Substitutions in a minibinder against an anti-sigma factor antagonist

Target, an anti-sigma factor antagonist from Acidobacteriota: MRITARFADDIAIVSLSGKFLAGSDGPYLRQKVKDFIDAGTKKLVIDFADVPYIDSTGLGFLAGTRVTAQNASVRMVLSNINVHVRKILDDVKLSQFFVIAPDEAAALAKVNELEPATPDSPPEAAAPKPRGRKAAANPTEPS

Starting minibinder, 85 residues: SSEDEELMREYLRVYEEVYEEAREEVGDPEEEDAKDYLENFAALIKMAEEIGRNPRRRRRFLRDFSKEQVREFLRSMIEEYRRSR

Backbone model:
């Protein structure tokens, strides 16, 4: 599996090519995402356009990558998941943990729409205004 | 419901049981490959706990995914680790 990366504005796009298997570049994917996070990246798209198959170990690395991004408050979207990979994710009930977009344009739009900063980050997200409403009626929760 | 919560605890016990099996398979847990391997299981456990905290997600998960399917999925990761050694 080959891994390449580029940026669209402030969004890191990590493109995967080849089968995502045990003994493949799963550790390199995790390290690449950690490097982007250390560099201050907050928006990540992982592109599966050239990924025909994933095994259980590949799913484990994908789960680890999701947790790494979540711990750093990094928004993550998966793009171009084909029907075979989607079925594998669905069969083990992992698809619900990922925001999945049909193509890159949708993924870029979606990653910009995902949750704002957490409620516990008042200085930057909520505006440190003298009259600022604290997140009363907190609208970030799903209903 | 309390039935869903109790059943979810049984599911999380399956995750923990297979995690302990994975820990027994690694020789030195401080090796780079072993750490990555065990972190994958820890991530799956954290995600299952996240499901368990949300009543709607928990109910759907328990309806659609059996304990045996969870065990088979997690054990396939152990088998792949054995083959990659």
């Amino acid at each position: 599996m080959r891994i390449t990366a580029r940026f669209a504005d402030d969004i890191a796009i990590v493109s995967l090519s080849g089968k995502f298997l045990a003994g493949s570049d799963g550790p390199y994917l995790r390290q690449k995402v950690k490097d982007f996070i250390d560099a201050g990246t907050k928006k990540l798209v992982i592109d599966f356009a050239d990924v025909p198959y994933i095994d259980s170990t590949g799913l484990g690395f994908l789960a680890g990558t999701r947790v790494t991004a979540q711990n750093a408050s990094v928004r993550m979207v998966l793009s171009n998941i084909n029907v075979h990979v989607r079925k594998i994710l669905d069969d083990v009930k992992l698809s619900q943990f990922f925001v999945i977009a049909p193509d890159e344009a949708a993924a870029l739009a979606k990653v910009n729409e995902l949750e704002p900063a957490t409620p516990d980050s008042p200085p930057e997200a909520a505006a440190p205004k003298p009259r600022g409403r604290k997140a009363a009626a907190n609208p970030t929760e799903p209903s | 419901s309390s039935e869903d919560e109790e059943l979810m605890r049984e599911y999380l016990r399956v995750y923990e049981e297979v995690y302990e099996e994975a820990r027994e398979e690694v020789g030195d847990p401080e090796e780079e490959d072993a750490k990555d391997y065990l972190e994958n299981f820890a991530a799956l456990i954290k995600m299952a706990e996240e499901i368990g905290r949300n009543p709607r997600r928990r109910r759907r998960f328990l309806r659609d995914f059996s304990k045996e399917q969870v065990r088979e999925f997690l054990r396939s990761m152990i088998e792949e680790y054995r083959r990659s050694r």

The site is mostly helical. Target Leu59, Ala63, Val67, Val92, Leu94 and Phe97 form a nonpolar surface, bordered by charged Arg30, Asp55, Arg66 and Lys93. The binder lays helix 2 across it, reaches target Lys93 with helix 3 and the following loop, and rests helix 4 near target Ser56. All structures and outcomes here are predictions, with no binding measurements behind them. Substitutions are always in the binder, and each mutant is compared with the parent sequence, the best design so far.

1. R60E reverses the charge of a helix 3 arginine that has no stable contact with the target. The mutant is far inferior by the score. Glu60 makes no lasting contact either, so the contacts do not explain the drop.

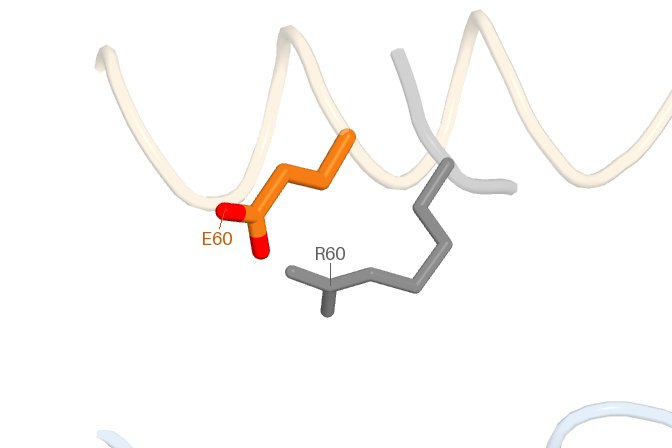
R60E, with no target residue near enough to draw; close-ups show old side chains in gray, new ones in orange and target residues in blue. In every panel, a dashed line is a polar contact in that particular model; some don't hold up in repeat predictions, and the text doesn't count them.

2. M47L changes a helix 2 methionine lying against target Ala63, Arg66, Val67 and Phe97. By the score this mutant is far superior, and it becomes the parent sequence. Leu47 touches the same residues, so the gain probably comes from fit: leucine is similarly nonpolar but less flexible, and may fill this hollow at a lower cost in freedom of motion.

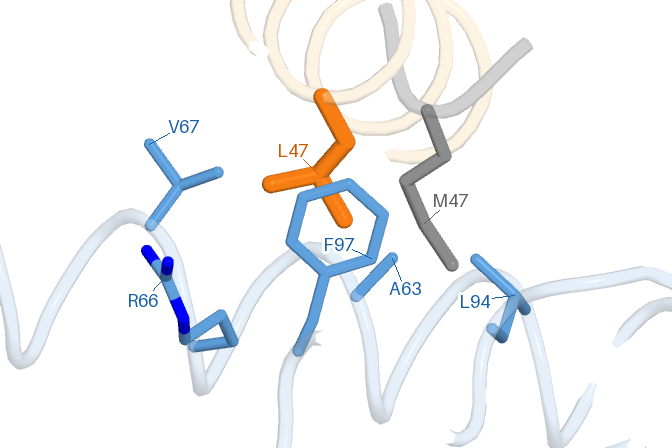
M47L among target Ala63, Arg66, Val67, Leu94 and Phe97.

3. N40V replaces a helix 2 asparagine that hydrogen-bonds to target Arg30 and sits against target Gly60 and Phe61. The result is far inferior by the score, and the binder can no longer be placed reliably. Valine's side chain cannot make the hydrogen bond, and its branching near the backbone may suit this close approach of helices poorly.

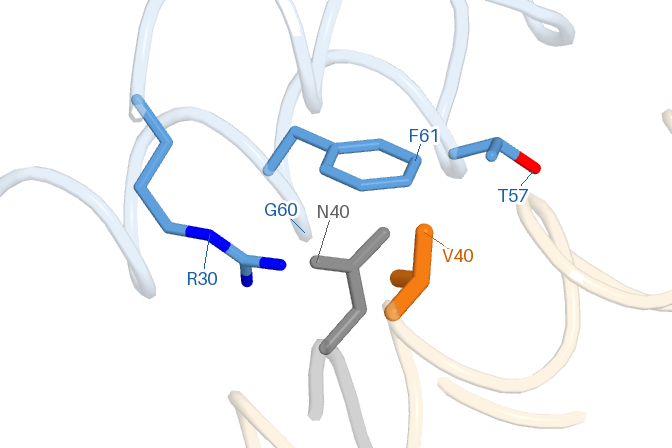
N40V beside target Arg30, Gly60 and Phe61.

4. E39Y, N40F, L47V and F61N come together. In the parent sequence, Glu39 forms a salt bridge and Asn40 a hydrogen bond with target Arg30, Leu47 fills the nonpolar hollow, and binder Phe61 leans on target Lys93. The combination is far inferior by the score and yields no dependable binding mode. Lost polar partners for Arg30 and a shorter side chain at 47 are both plausible causes.

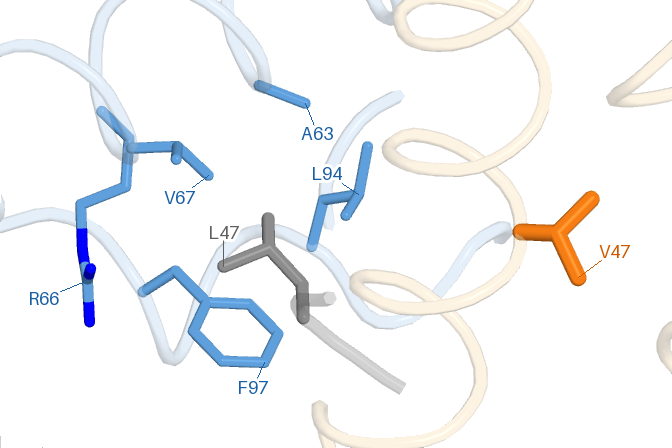
L47V overlaid on the parent pose, near target Ala63, Val67 and Phe97.

5. D36N, N40T, A43V and E80F span helices 2 and 4. Asp36 and Asn40 engage target Arg30 and Phe61, Ala43 meets target Ala63 and Val67, and Glu80 hydrogen-bonds to target Ser56 and Thr57 beside Asp55. This mutant proves far inferior by the score, and its placement is uncertain. It removes the charge that pairs Asp36 with Arg30 and may crowd position 43, but no single substitution can be blamed.

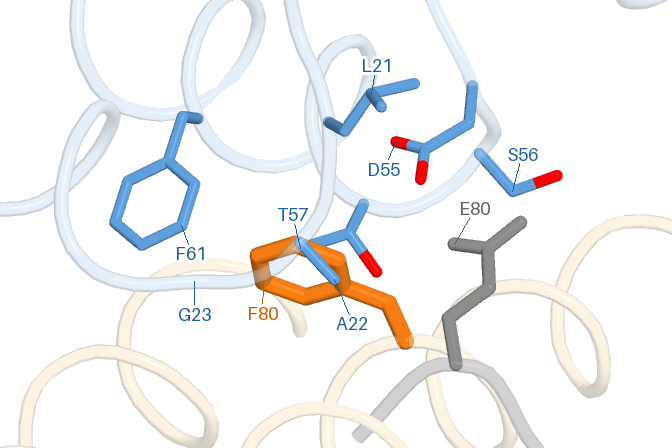
E80F overlaid on the parent pose, near target Asp55, Ser56 and Thr57.

6. D36H, E50I, F65N and M77L are combined. Asp36 and Glu50 form salt bridges with target Arg30 and Arg66 respectively, Phe65 covers target Val92 and Lys93, and Met77 touches target Ser56. By the score the mutant is far inferior, with no convincing complex. Giving up acidic partners for the arginines along with an aromatic contact may be too costly.

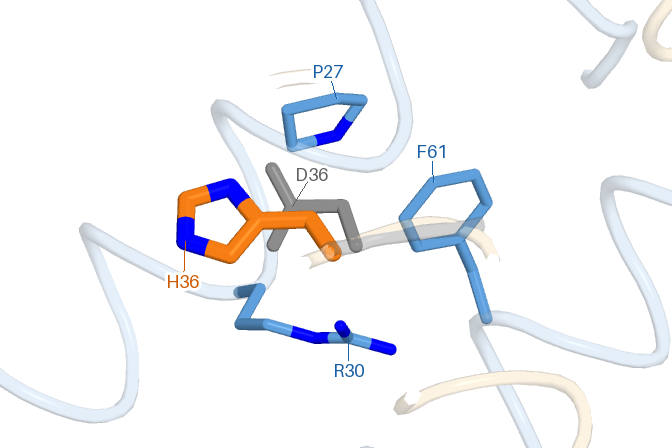
D36H overlaid on the parent pose, with target Pro27, Arg30 and Phe61.

7. A43M, K46S, I51L and R57S alter helices 2 and 3. Ala43 and Lys46 both touch target Val67, Ile51 rests on target Gln96 and Phe97, and Arg57 hydrogen-bonds to that glutamine. The set is far inferior by the score, and its contacts cannot be trusted. Methionine may be too large for the space alanine occupies, though its effect is not isolated.

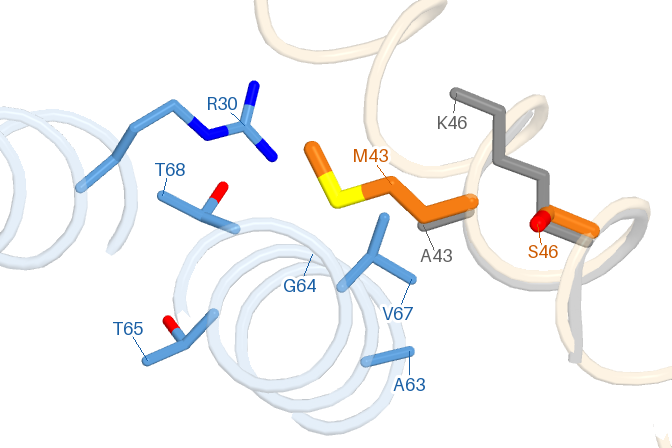
A43M and K46S overlaid on the parent pose, facing target Ala63, Gly64 and Val67.

8. E39R, R57E, F61M and E80V change residues that contact, in order, target Arg30, Gln96, Lys93 and the stretch from Asp55 to Thr57. The mutant comes out far inferior by the score and has no well-defined position on the target. One possible contributor is Arg39, which would put a positive charge against target Arg30 in place of a salt bridge.

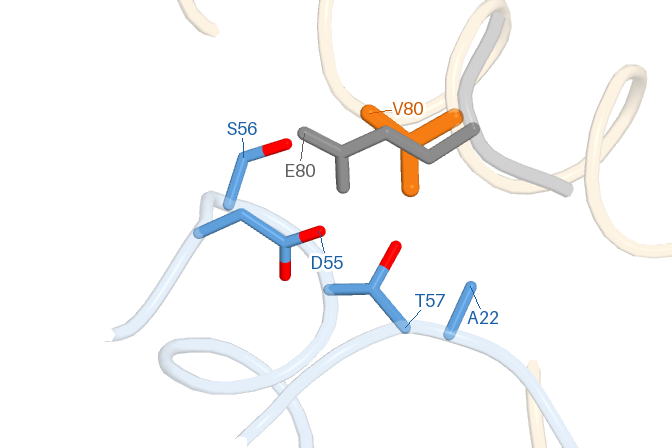
E80V with target Ala22, Asp55, Ser56 and Thr57.

9. L47I, E50Y, N54R and F61H are made at once. Leu47 and Glu50 both meet target Arg66 and Phe97, loop residue Asn54 has no regular partner, and binder Phe61 touches target Lys93. The outcome is far inferior by the score, leaving the binding geometry unresolved. A lost salt bridge and a differently branched side chain at 47 could each contribute.

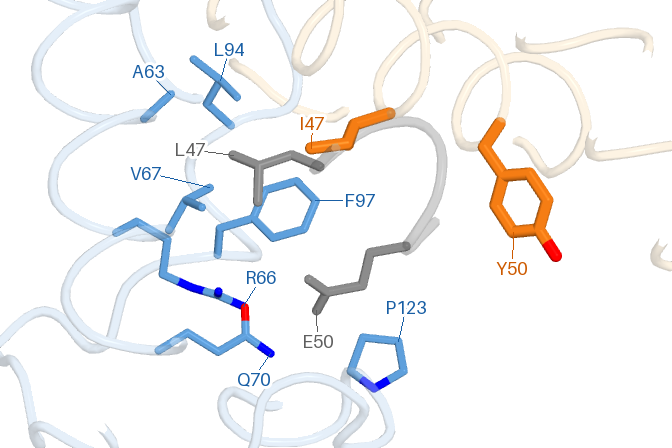
L47I and E50Y overlaid on the parent pose, near target Arg66, Val67, Gln70 and Phe97.

10. A43P, L47R, E50L and I51L all fall on the face of helix 2 that covers target Ala63, Arg66, Val67, Gln96 and Phe97. Far inferior by the score, this mutant gives no reliable docking. Proline tends to break helices and arginine would bring charge into the nonpolar hollow, so either may be responsible.

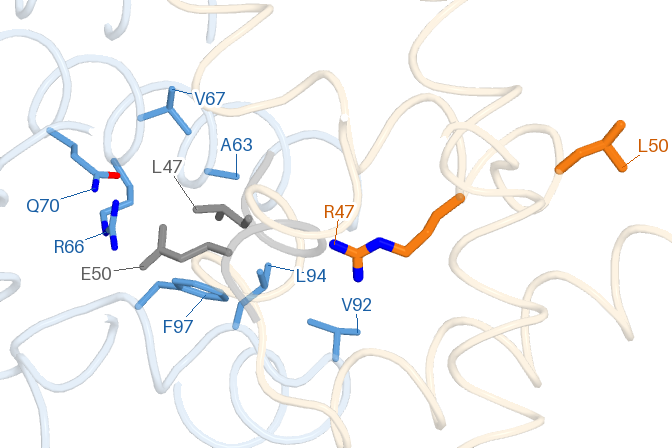
L47R and E50L overlaid on the parent pose, near target Ala63, Arg66, Leu94 and Phe97.

11. F65V changes the loop phenylalanine lying over target Val92 and Lys93. It is inferior by the score. Val65 keeps only Lys93, and the binder shifts. Binder Glu50 leaves target Arg66 and Phe97 for Gln70, and Asp36 loses target Pro27, while Leu44 gains target Phe97 and Arg57 bonds to the backbone of target Gln96. The ring probably helps seat the binder by reaching Val92.

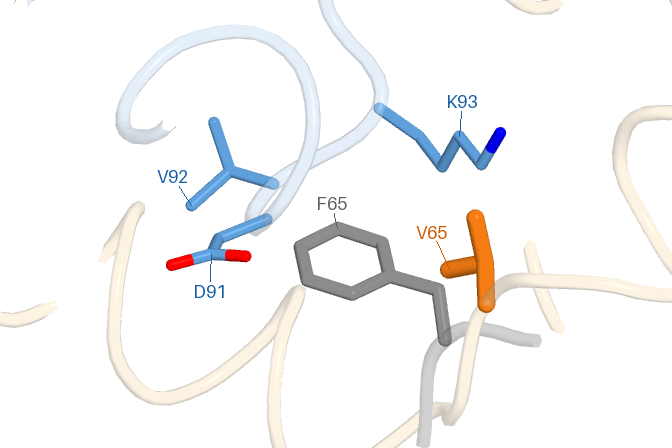
F65V next to target Asp91, Val92 and Lys93.

12. R57N shortens the helix 3 side chain that hydrogen-bonds to target Gln96. By the score the substitution is far inferior. Asn57 only grazes Gln96, which suggests that a short amide cannot stand in for arginine here.

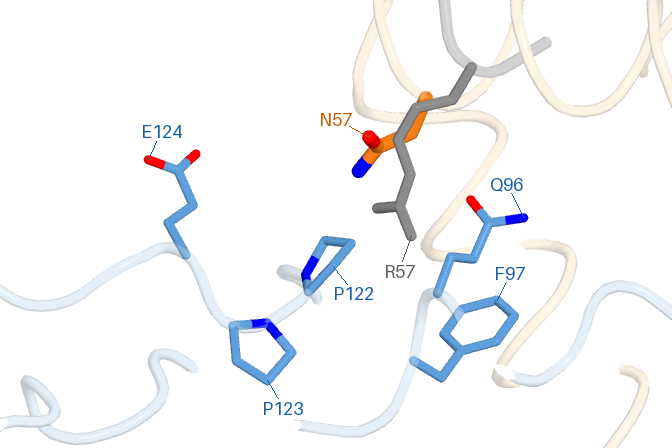
R57N near target Gln96 and Phe97.

13. F65M puts a flexible nonpolar chain in place of the ring on target Val92 and Lys93. The mutant is inferior by the score. Met65 holds Lys93 but misses Val92, and the other contacts rearrange as they do with valine, including loss of the salt bridge from Glu50 to target Arg66. Nonpolar character alone seems insufficient without the ring's breadth.

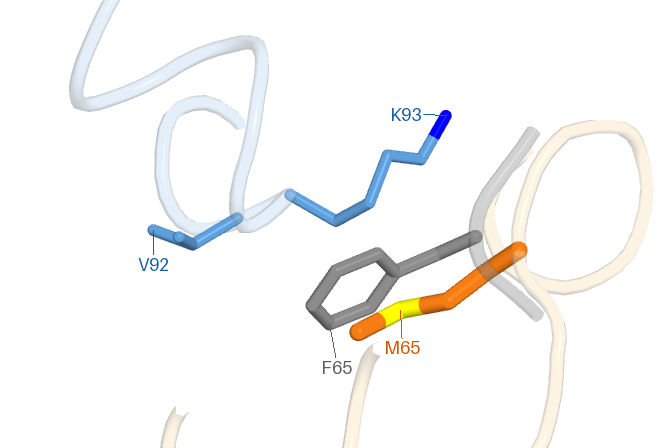
F65M with target Val92 and Lys93, the parent binder overlaid on the mutant pose.

14. R57I exchanges the arginine bonded to target Gln96 for a branched hydrocarbon. The two designs are about level by the score, and the parent sequence stays. Ile57 hardly reaches Gln96, and binder Ile51 loses its contact there. The hydrogen bond thus appears dispensable. Nonpolar bulk, shared with arginine's stem, may be what separates isoleucine from asparagine, though the contacts do not show this.

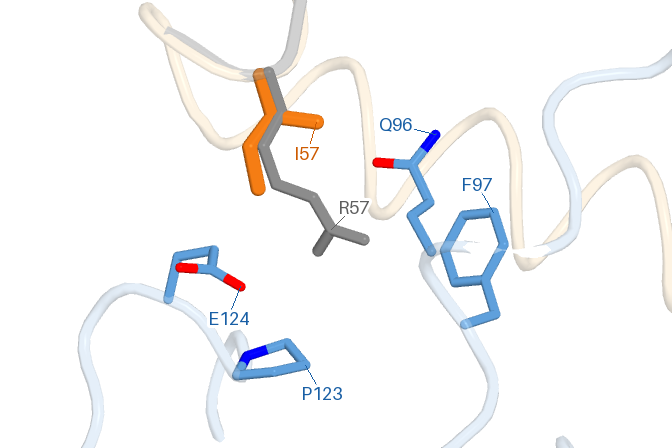
R57I near target Gln96 and Phe97.

15. I51A, R60E, M77L and E80R come together. Ile51 rests on target Gln96 and Phe97, Arg60 has no stable partner, Met77 touches target Ser56, and Glu80 hydrogen-bonds to target Ser56 and Thr57 close to the like-charged Asp55. The mutant is superior by the score, and all four substitutions enter the parent sequence. Arg80 now forms a salt bridge with target Asp55, and Glu60 forms one with target Lys93, along with a backbone hydrogen bond. Leu77 stays on target Ser56 and adds a backbone hydrogen bond, while Ala51 keeps only target Phe97. Binder Arg57 trades its hydrogen bond for packing against Phe97, despite nearing target Arg66, and binder Arg63 gains a backbone hydrogen bond with Lys93. Better charge matching is a likely reason, but the credit cannot be divided. R60E alone is far inferior in mutant 1, so its effect either depends on context or is outweighed here.

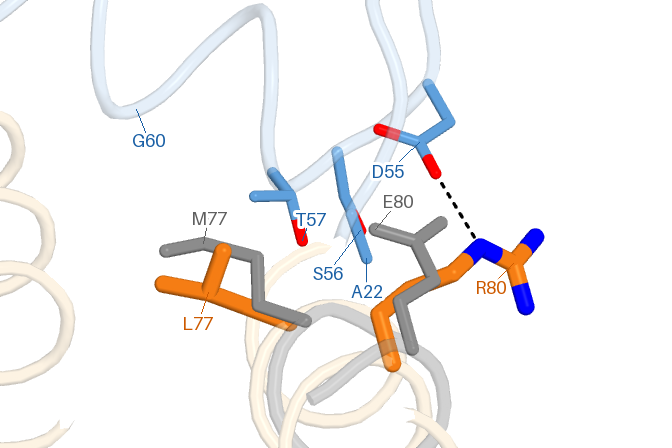
E80R and M77L beside target Asp55, Ser56 and Thr57.

16. R57Q replaces the arginine that now lies against target Gln96 and Phe97, close to target Arg66. The result is far inferior by the score, with no trustworthy placement. Although glutamine removes a like-charge pairing, it offers less hydrocarbon than arginine or isoleucine, which fits the suspected need for nonpolar bulk.

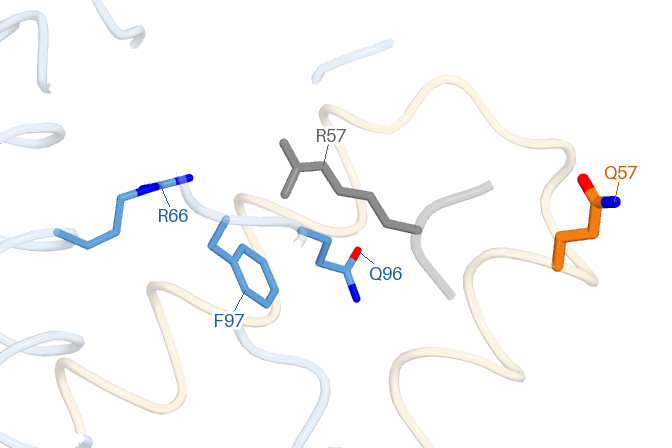
R57Q overlaid on the parent pose, with target Arg66, Gln96 and Phe97.

17. D33L changes an aspartate early in helix 2 that makes no persistent target contact. By the score this mutant is far inferior, and the complex becomes uncertain. The contacts offer no explanation, although an acidic residue near a helix's amino end often stabilizes it and may do so here.

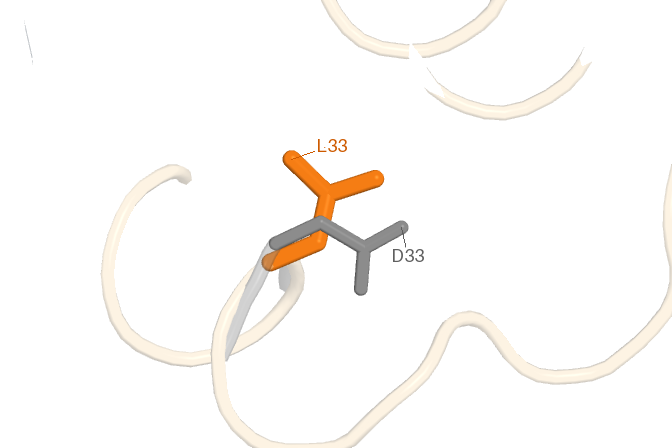
D33L, with no target residue close enough to be shown.

The best design is mutant 15, which carries M47L, I51A, R60E, M77L and E80R. It is far superior to the start by the score, and its interface is predicted with confidence.

Final sequence: SSEDEELMREYLRVYEEVYEEAREEVGDPEEEDAKDYLENFAALIKLAEEAGRNPRRRREFLRDFSKEQVREFLRSLIERYRRSR

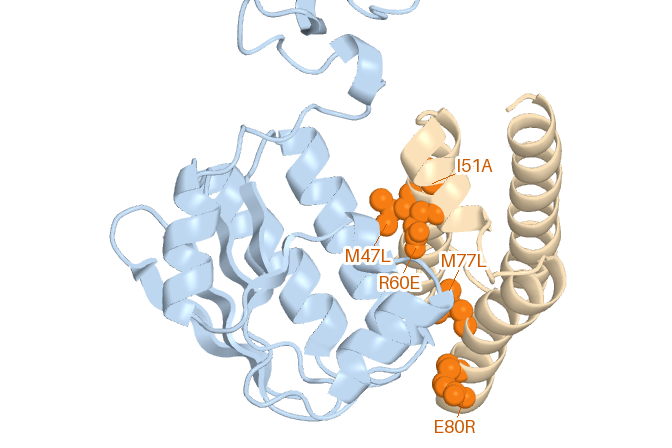
The final complex, with the target in pale blue, the binder in pale orange and side chains that differ from the start as orange spheres.

The predictions favor a binder whose helix 2 presents a compact nonpolar face to target Ala63, Val67, Leu94 and Phe97. Leucine at 47 is the one gain traced to a single substitution, and it sits alongside Leu44 and the small Ala43. The loop prefers phenylalanine at 65 to valine or methionine, sharing target Val92 with binder Phe73. Position 57 appears to need hydrocarbon bulk, supplied by arginine or, in the earlier parent sequence, isoleucine.

Around this core, the favored design complements the target's charges. Binder Asp36, Glu39 and Asn40 surround target Arg30, Glu50 pairs with target Arg66, Glu60 with target Lys93, and Arg80 with target Asp55. Of these, only Asn40 is supported by a single substitution, and Glu60 is favored only in combination. The predictions argue against valine at 40, amides at 57 and leucine at 33 and, less directly, against bulk or proline at 43, charge at 47 and removing the acids that face the target's arginines.